Substitutions in a nanobody directed at a RelE/ParE family toxin

The surface covered by this nanobody was a helical face and a neighbouring strand of its target, a RelE/ParE family toxin of a type II toxin-antitoxin system from Thermodesulfobacteriota. All structures here were modelled, and every effect on binding is a prediction rather than a measurement.

Target sequence: MKKVIFYETMAGKSPVEDFLDSLSSKQAQKAAWVFCLIEELQIVPTKYLKKLVDTDDIWEVRIDFANDIFRFLGFFDGAELIILNHSCPKTILQ

Starting nanobody: QVQLVESGGGLVQVGGSLRLSCVVSGSVRSILMMGWYRQAPGKRREMVADIVLRSNANYAGSVKGRFTISRDNAKKTSYLQMNNVKPEDTGVYYCRLLASGSYWGQGTQVTVSS

Backbone model:
């Protein structure tokens, strides 16, 4: 079973947690639901979790809510998915 | 380091009430979600209720209107108020925390008897 971990700097800051705290209640609910889904499913649909091509094994967590688009980048350390930071919260990057 | 301890389970009659508690010990930063799941024997663990940040609670359809989740951030505690319980509510209830990682409690048994 996978475990989602939000990266913390040596100073104890977590960019992902800070970003999640800025979201509306409904946006945060969707984000929490996607993170929990990633942990629970053995095979996660690519609409939620995708390995980025031509990277050093970087993975993208993909969350869509209404017109809002959230992307988070991370990597696996064994069964732990370490989420480093968010990317552009309101625009799909291509 | 981070531990979740459930309490308040036990035997309850159909139509009765119970209140479950989940206390978080250890150092946690921001708590994105506190939730309750349950598992009946031979069945999959299922979500019962969760509460994201300080505001929105979500419920499984089977418990909506009967169960209420709340959280007390000062005490680092989540509560599940179970009212008008039914036989299908029988199971082991697990607390879940999503913060700097995902954590589970050891579970507390709820048995609904007629």

Numbering is sequential along each chain, not by an antibody scheme. The target's Glu17 and Asp21 met the binder's CDR1, its Ala28 and Gln29 met CDR2, and its Phe6, Phe35 and Glu39 met CDR3. Each mutant was made from and compared with the best design so far, called the reference.

1. As for arginine in place of Ser30 in CDR1, predicted binding was essentially unaffected. The serine's hydrogen bond to the target's Asp21 became a salt bridge, and the arginine also lay against the target's Glu17. However, the binder's Arg29 lost its own salt bridge to Glu17, which may have cancelled the gain. The reference stood.

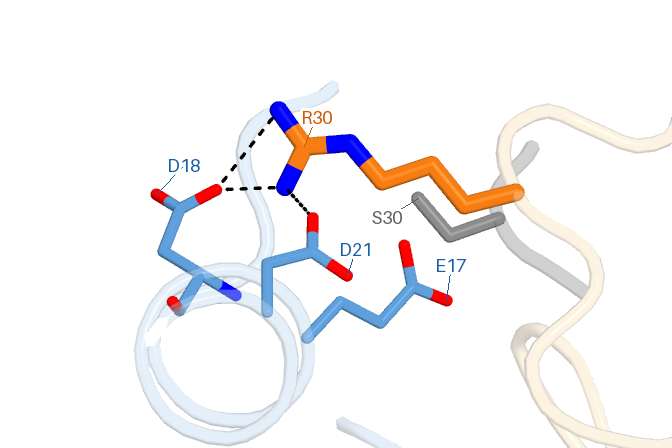
Arginine in place of Ser30 near the target's Glu17, Asp18 and Asp21, with the old side chain gray, the new one orange and target residues blue. The close-ups each come from a single predicted structure, whose polar contacts are dashed; some don't hold up in repeat predictions, and the text doesn't count them.

2. With methionine in place of Val52 and threonine in place of Asn56 in CDR2, plus asparagine in place of Ser100 in CDR3, the binder was predicted to grip the target less well. Val52 had rested on the target's Ala28 and Gln29, Asn56 had made little contact, and Ser100 had bonded to the target's Phe6, backbone to backbone. The mutant had no reliable pose to explain the loss and was dropped.

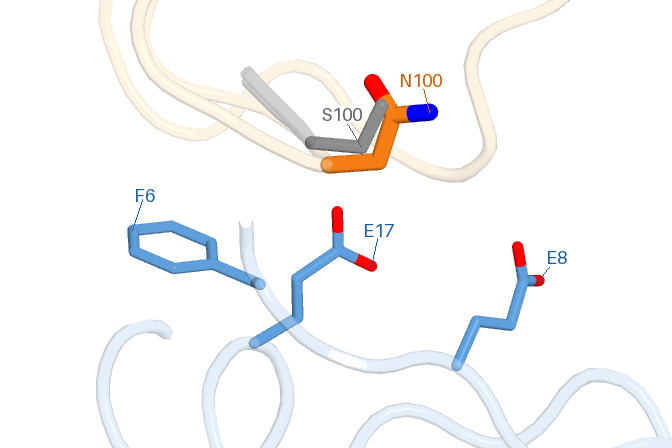
Asparagine in place of Ser100 near the target's Phe6, Glu8 and Glu17.

3. For leucine in place of Met33 in CDR1 and isoleucine in place of Val52, predicted binding went down. Met33 had only grazed the target's Ala32 and Cys36. Both substitutions preserved hydrophobic character, yet the mutant could not be placed with confidence. The cause remained unclear, and neither was kept.

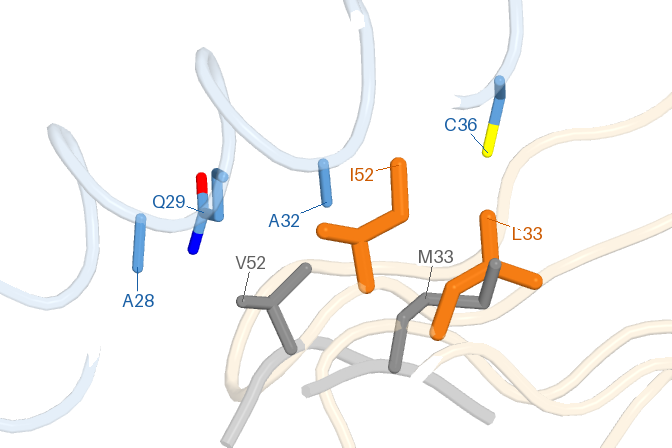
Isoleucine in place of Val52 and leucine in place of Met33 near the target's Ala28, Gln29, Ala32 and Cys36.

4. Relative to the reference, isoleucine in place of Leu32 in CDR1 and tryptophan in place of Ser102 in CDR3 weakened the predicted interaction. Leu32 had sat against the target's Ala32, and Ser102 had hydrogen-bonded to the target's Glu39. A bulky indole might not preserve that bond, but no dependable pose emerged to show it. The pair was discarded.

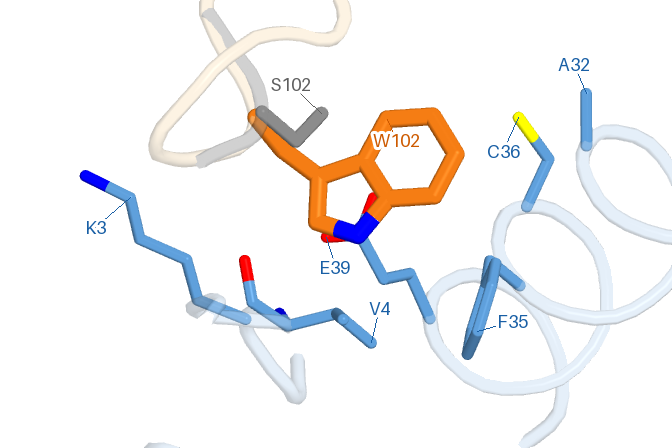
Tryptophan in place of Ser102, overlaid on the reference pose near the target's Val4, Phe35 and Glu39.

5. Arginine in place of Ser30, valine in place of Leu32 and glutamate in place of Ser102, applied together, yielded a looser predicted binder, which was set aside. Its pose was uncertain. Since the arginine alone had been neutral, suspicion fell on the others: valine shortened the side chain facing the target's Ala32, and glutamate may have repelled the target's Glu39.

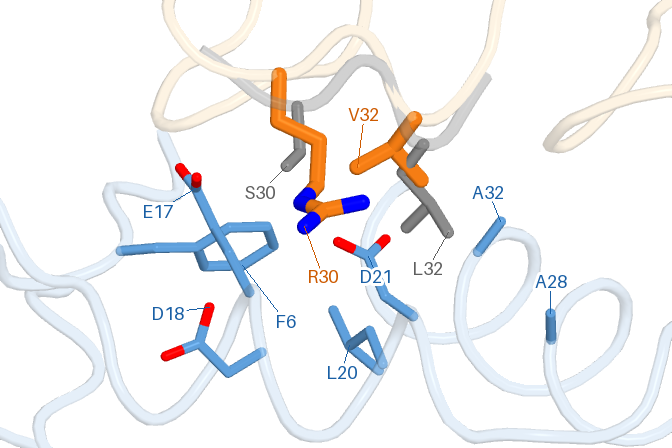
Arginine in place of Ser30 and valine in place of Leu32, overlaid on the reference pose near the target's Glu17, Asp21 and Ala32.

6. As for arginine in place of Leu53 in CDR2 and asparagine in place of Ser100, predicted binding improved greatly. Leu53 had simply touched the target's Ala28. The arginine kept that contact and hydrogen-bonded to the backbone of the target's Leu20, Asp21 and Leu23, where a helix ends and can expose carbonyl oxygens to donors. Asn100 merely retained the backbone bond to the target's Phe6, so the arginine was the likelier cause, though it was not tested alone. This mutant became the reference.

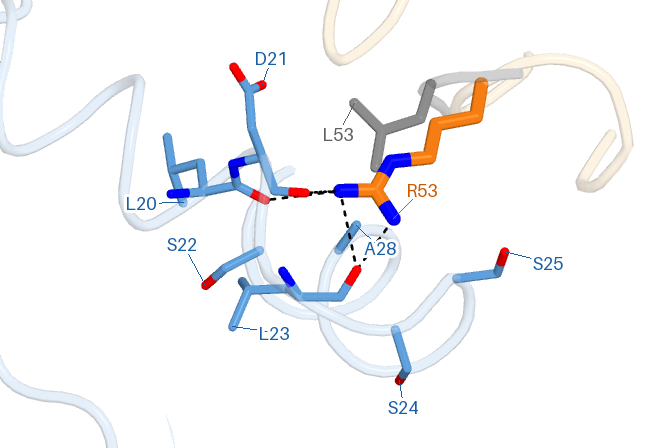
Arginine in place of Leu53 near the target's Leu20, Asp21, Leu23 and Ala28.

7. With leucine in place of Met33, isoleucine in place of Val52 and serine in place of Gly101 in CDR3, the modelled grip was about the same. Leu33 settled against the target's Ala32, while Ile52 repeated the valine's contacts. Where Gly101 had hardly engaged, serine bonded to the backbone of the target's Val4 and touched its Ile5. The added contacts brought no net benefit, and the reference was retained.

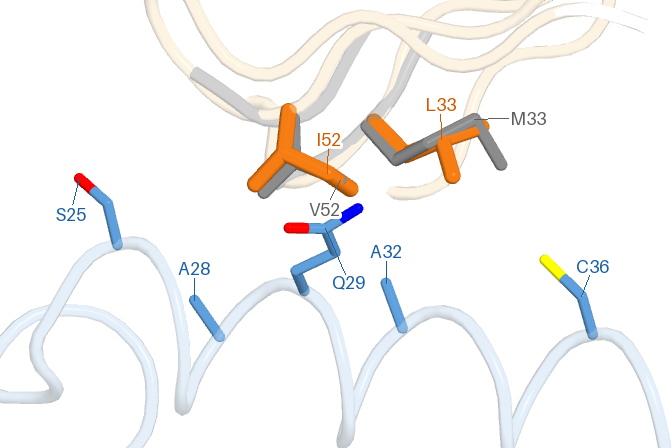
Isoleucine in place of Val52 and leucine in place of Met33 near the target's Ala28, Gln29, Ala32 and Cys36.

8. For isoleucine in place of Gly101 and glycine in place of Ser102, predicted binding fell sharply. Ser102 had bonded to the target's Val4 through its backbone and also to the target's Glu39. Glycine removed its hydroxyl, while isoleucine may have crowded the target's strand. Without a trustworthy pose these effects could not be separated, and the mutant was dropped.

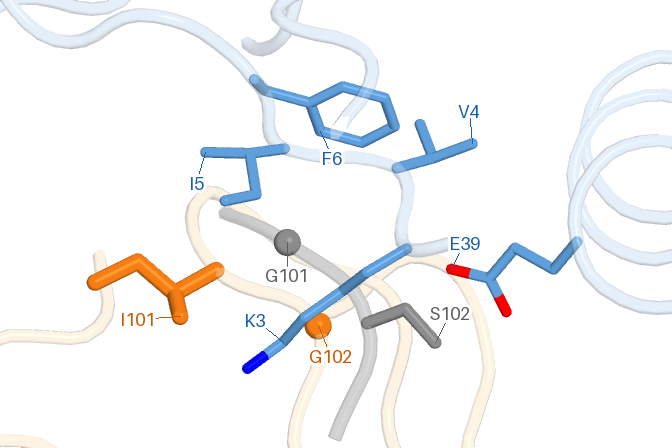
Glycine in place of Ser102 and isoleucine in place of Gly101 near the target's Val4, Ile5 and Glu39.

9. Relative to the reference, leucine in place of Ala99 and aspartate in place of Tyr103, both in CDR3, made the predicted interaction far weaker. The original residues had only brushed the target's Phe6 and Lys3, respectively, so lost contacts hardly explained it. The mutant gave no convincing pose, perhaps because the loop's shape was disturbed, and was not kept.

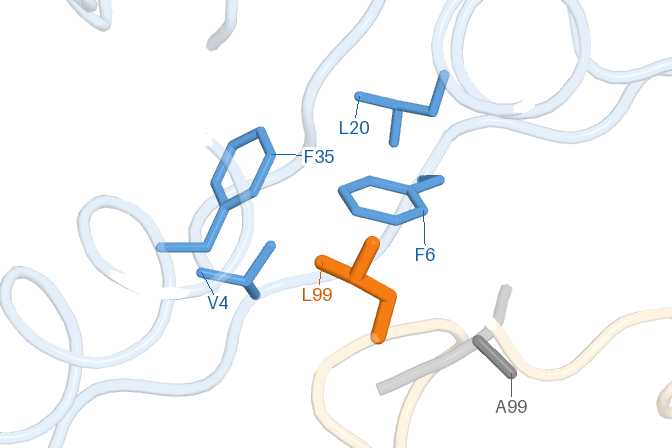
Leucine in place of Ala99, overlaid on the reference pose near the target's Val4, Phe6, Leu20 and Phe35.

10. Lysine in place of Arg29 in CDR1 and threonine in place of Asn100 yielded a looser predicted binder. Arg29 had formed salt bridges with the target's Glu17, Asp18 and Asp21, whereas lysine, despite its like charge, bonded only to the backbone of the target's Gly12. Thr100 kept the bond to the target's Phe6 and added contact with its Glu8. Losing arginine's broad guanidinium group was therefore the likelier cause. The reference stood.

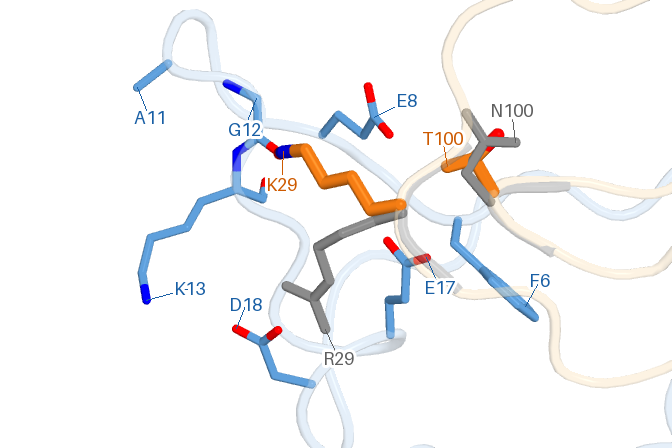
Lysine in place of Arg29 and threonine in place of Asn100 near the target's Phe6, Glu8, Gly12 and Glu17.

11. As for serine in place of Arg29, predicted binding suffered badly. The salt bridges gave way to a hydrogen bond with the target's Glu17. This single substitution isolated the position and suggested that the acidic patch needed a long, positively charged partner. Arg29 was retained.

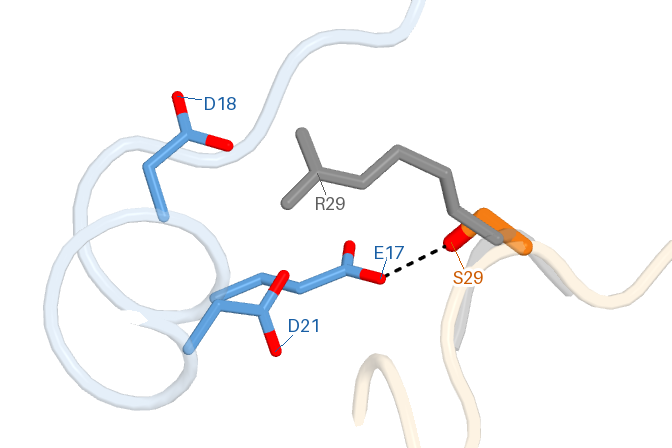
Serine in place of Arg29 near the target's Glu17, Asp18 and Asp21.

12. With leucine in place of Met33, phenylalanine in place of Leu98 in CDR3 and serine in place of Asn100, the binder was predicted to grip better. Leu98 had touched the target's Ala32 and Phe35; the larger ring spanned its Val4, Phe6, Phe35, Cys36 and Glu39, a largely hydrophobic patch suited to an aromatic group. Leu33 met the target's Ala32, and the restored Ser100 lay against the target's Phe6 and bonded to its backbone. Meanwhile the binder's Arg29 exchanged the target's Asp18 for Glu8, and Ser30 lost its bond to the target's Asp21. No substitution could be credited alone, and all three entered the new reference.

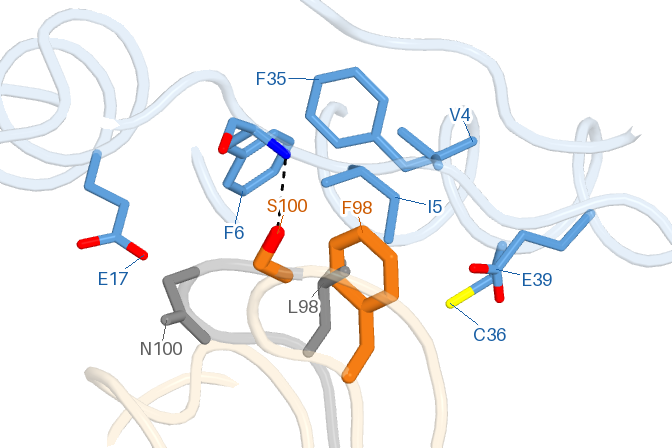
Phenylalanine in place of Leu98 and serine in place of Asn100 near the target's Val4, Phe6, Phe35, Cys36 and Glu39.

13. For phenylalanine in place of Arg53, predicted binding went down. The arginine had bonded to the backbone of the target's Leu20 and Leu23, which phenylalanine's ring cannot do. The binder adopted a different pose, with the ring among the target's Phe6, Leu20, Ala28, Ala31, Ala32 and Phe35. This hydrophobic packing apparently did not compensate, and Arg53 stayed.

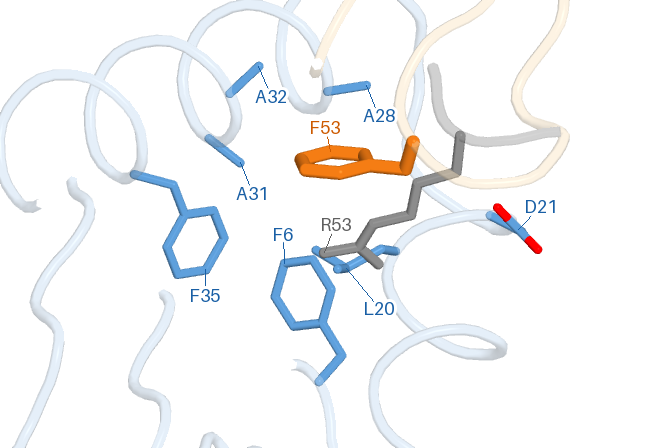
Phenylalanine in place of Arg53, with the reference overlaid on the mutant's pose, near the target's Phe6, Leu20, Ala28 and Phe35.

14. Relative to the reference, threonine in place of Ala57 in CDR2, histidine in place of Phe98 and valine in place of Ala99 greatly weakened the predicted interaction. Both alanines had been marginal to the interface, whereas Phe98 had been central. A smaller, more polar ring plausibly suited its patch less well, although the earlier mutant enlarging Ala99 had also fared badly. No reliable pose settled the question, and all three were discarded.

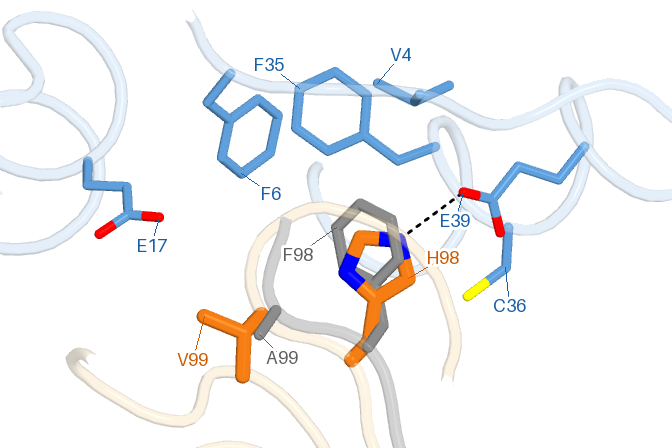
Histidine in place of Phe98 and valine in place of Ala99 near the target's Val4, Phe6, Phe35 and Cys36.

15. Glycine in place of Ser100 yielded a looser predicted binder. The serine's packing and hydrogen bond with the target's Phe6 disappeared, as did the backbone bond between the binder's Gly101 and the target's Val4. A new bond from Ser102 to the target's Lys3 seemingly did not offset them. Glycine may have left the loop too flexible to lie along the strand, and Ser100 was kept.

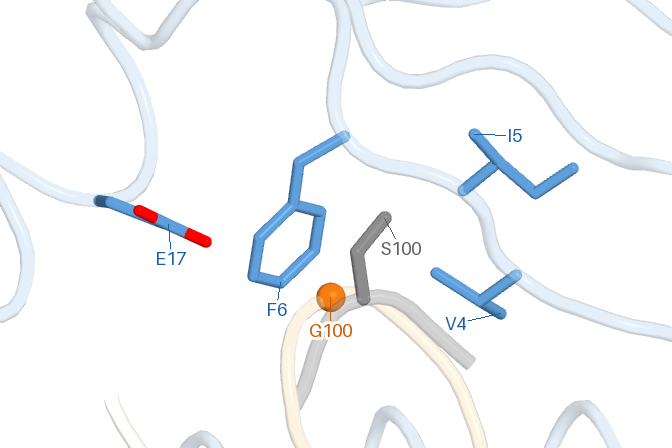
Glycine in place of Ser100 near the target's Val4, Ile5, Phe6 and Glu17.

16. As for arginine in place of Ser30, now on the current reference, predicted binding improved. The serine had been scarcely in touch with the target's Asp21; arginine formed salt bridges to its Asp18 and Asp21 and lay against its Glu17. The binder's Arg53 also regained a bond to the backbone of Asp21, and its Arg96 packed against the target's Glu40. Unlike in the first mutant, Arg29 lost nothing, perhaps because its shift toward the target's Glu8 had left room for a second arginine. This became the reference.

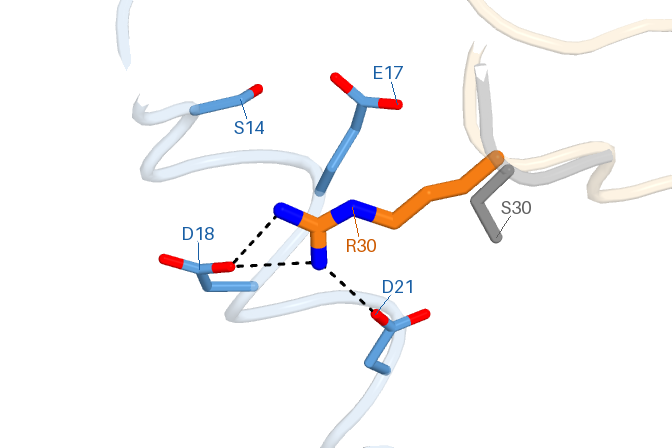
Arginine in place of Ser30 near the target's Ser14, Glu17, Asp18 and Asp21.

17. With isoleucine in place of Val52, the modelled grip was worse. Both residues touched the target's Ala28 and Gln29, so the extra carbon found no new partner. The binder's Arg30 gained a salt bridge to the target's Glu17, but Arg53 and Arg96 lost the contacts they had just acquired, suggesting that the bulk nudged the binder out of position. Val52 remained.

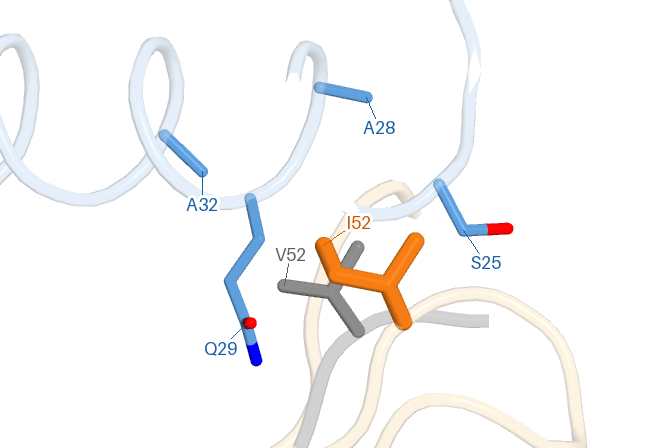
Isoleucine in place of Val52 near the target's Ser25, Ala28, Gln29 and Ala32.

18. For serine in place of Gly101, predicted binding went down. Glycine's backbone bond to the target's Val4 gave way to contact with its Ile5. Although the binder's Ser100 gained a backbone bond to the target's Phe6, Phe98 lost touch with the target's Cys36 and Glu39, and Arg96 its packing on Glu40. A side chain here probably displaced CDR3, at a cost either absent or masked in the seventh mutant. Gly101 was kept.

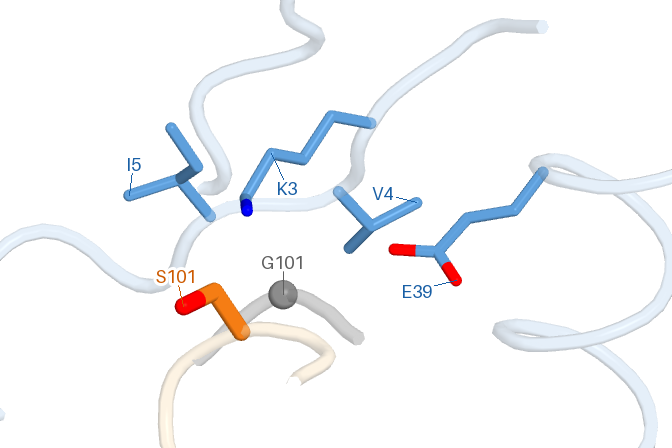
Serine in place of Gly101 near the target's Lys3, Val4, Ile5 and Glu39.

The best design was the sixteenth mutant, which differed from the start by Arg30, Leu33, Arg53 and Phe98. Its interface was modelled with confidence, and its predicted binding was far better than that of the starting nanobody.

Final sequence: QVQLVESGGGLVQVGGSLRLSCVVSGSVRRILLMGWYRQAPGKRREMVADIVRRSNANYAGSVKGRFTISRDNAKKTSYLQMNNVKPEDTGVYYCRLFASGSYWGQGTQVTVSS

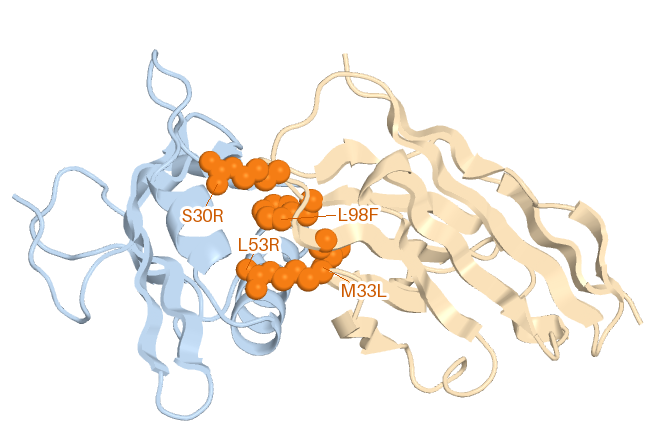
The whole final complex, with the target pale blue, the binder pale orange and the side chains that differ from the start as orange spheres.

Against this target, the predictions favored arginines at binder positions 29 and 30, sharing the target's acidic Glu8, Glu17, Asp18 and Asp21, and another at 53, donating hydrogen bonds to the target's backbone at Leu20, Asp21 and Leu23. The best design also set Phe98 on the hydrophobic patch around the target's Phe6 and Phe35, and Leu32 and Leu33 on the target's Ala32. Its Arg96 and framework Tyr37, never varied, engaged the acidic pair Glu39 and Glu40 on the target.

Elsewhere the predictions favored small residues: valine at binder position 52, a small polar side chain at 100 and glycine at 101 along the target's strand, and serine at 102 beside the target's Glu39. They argued against serine at 29, phenylalanine at 53, glycine at 100 and added bulk at 52 or 101. Lysine at 29, histidine at 98, larger residues at 99 and replacements at 32 or 102 also looked unfavorable, but were tested only in combination.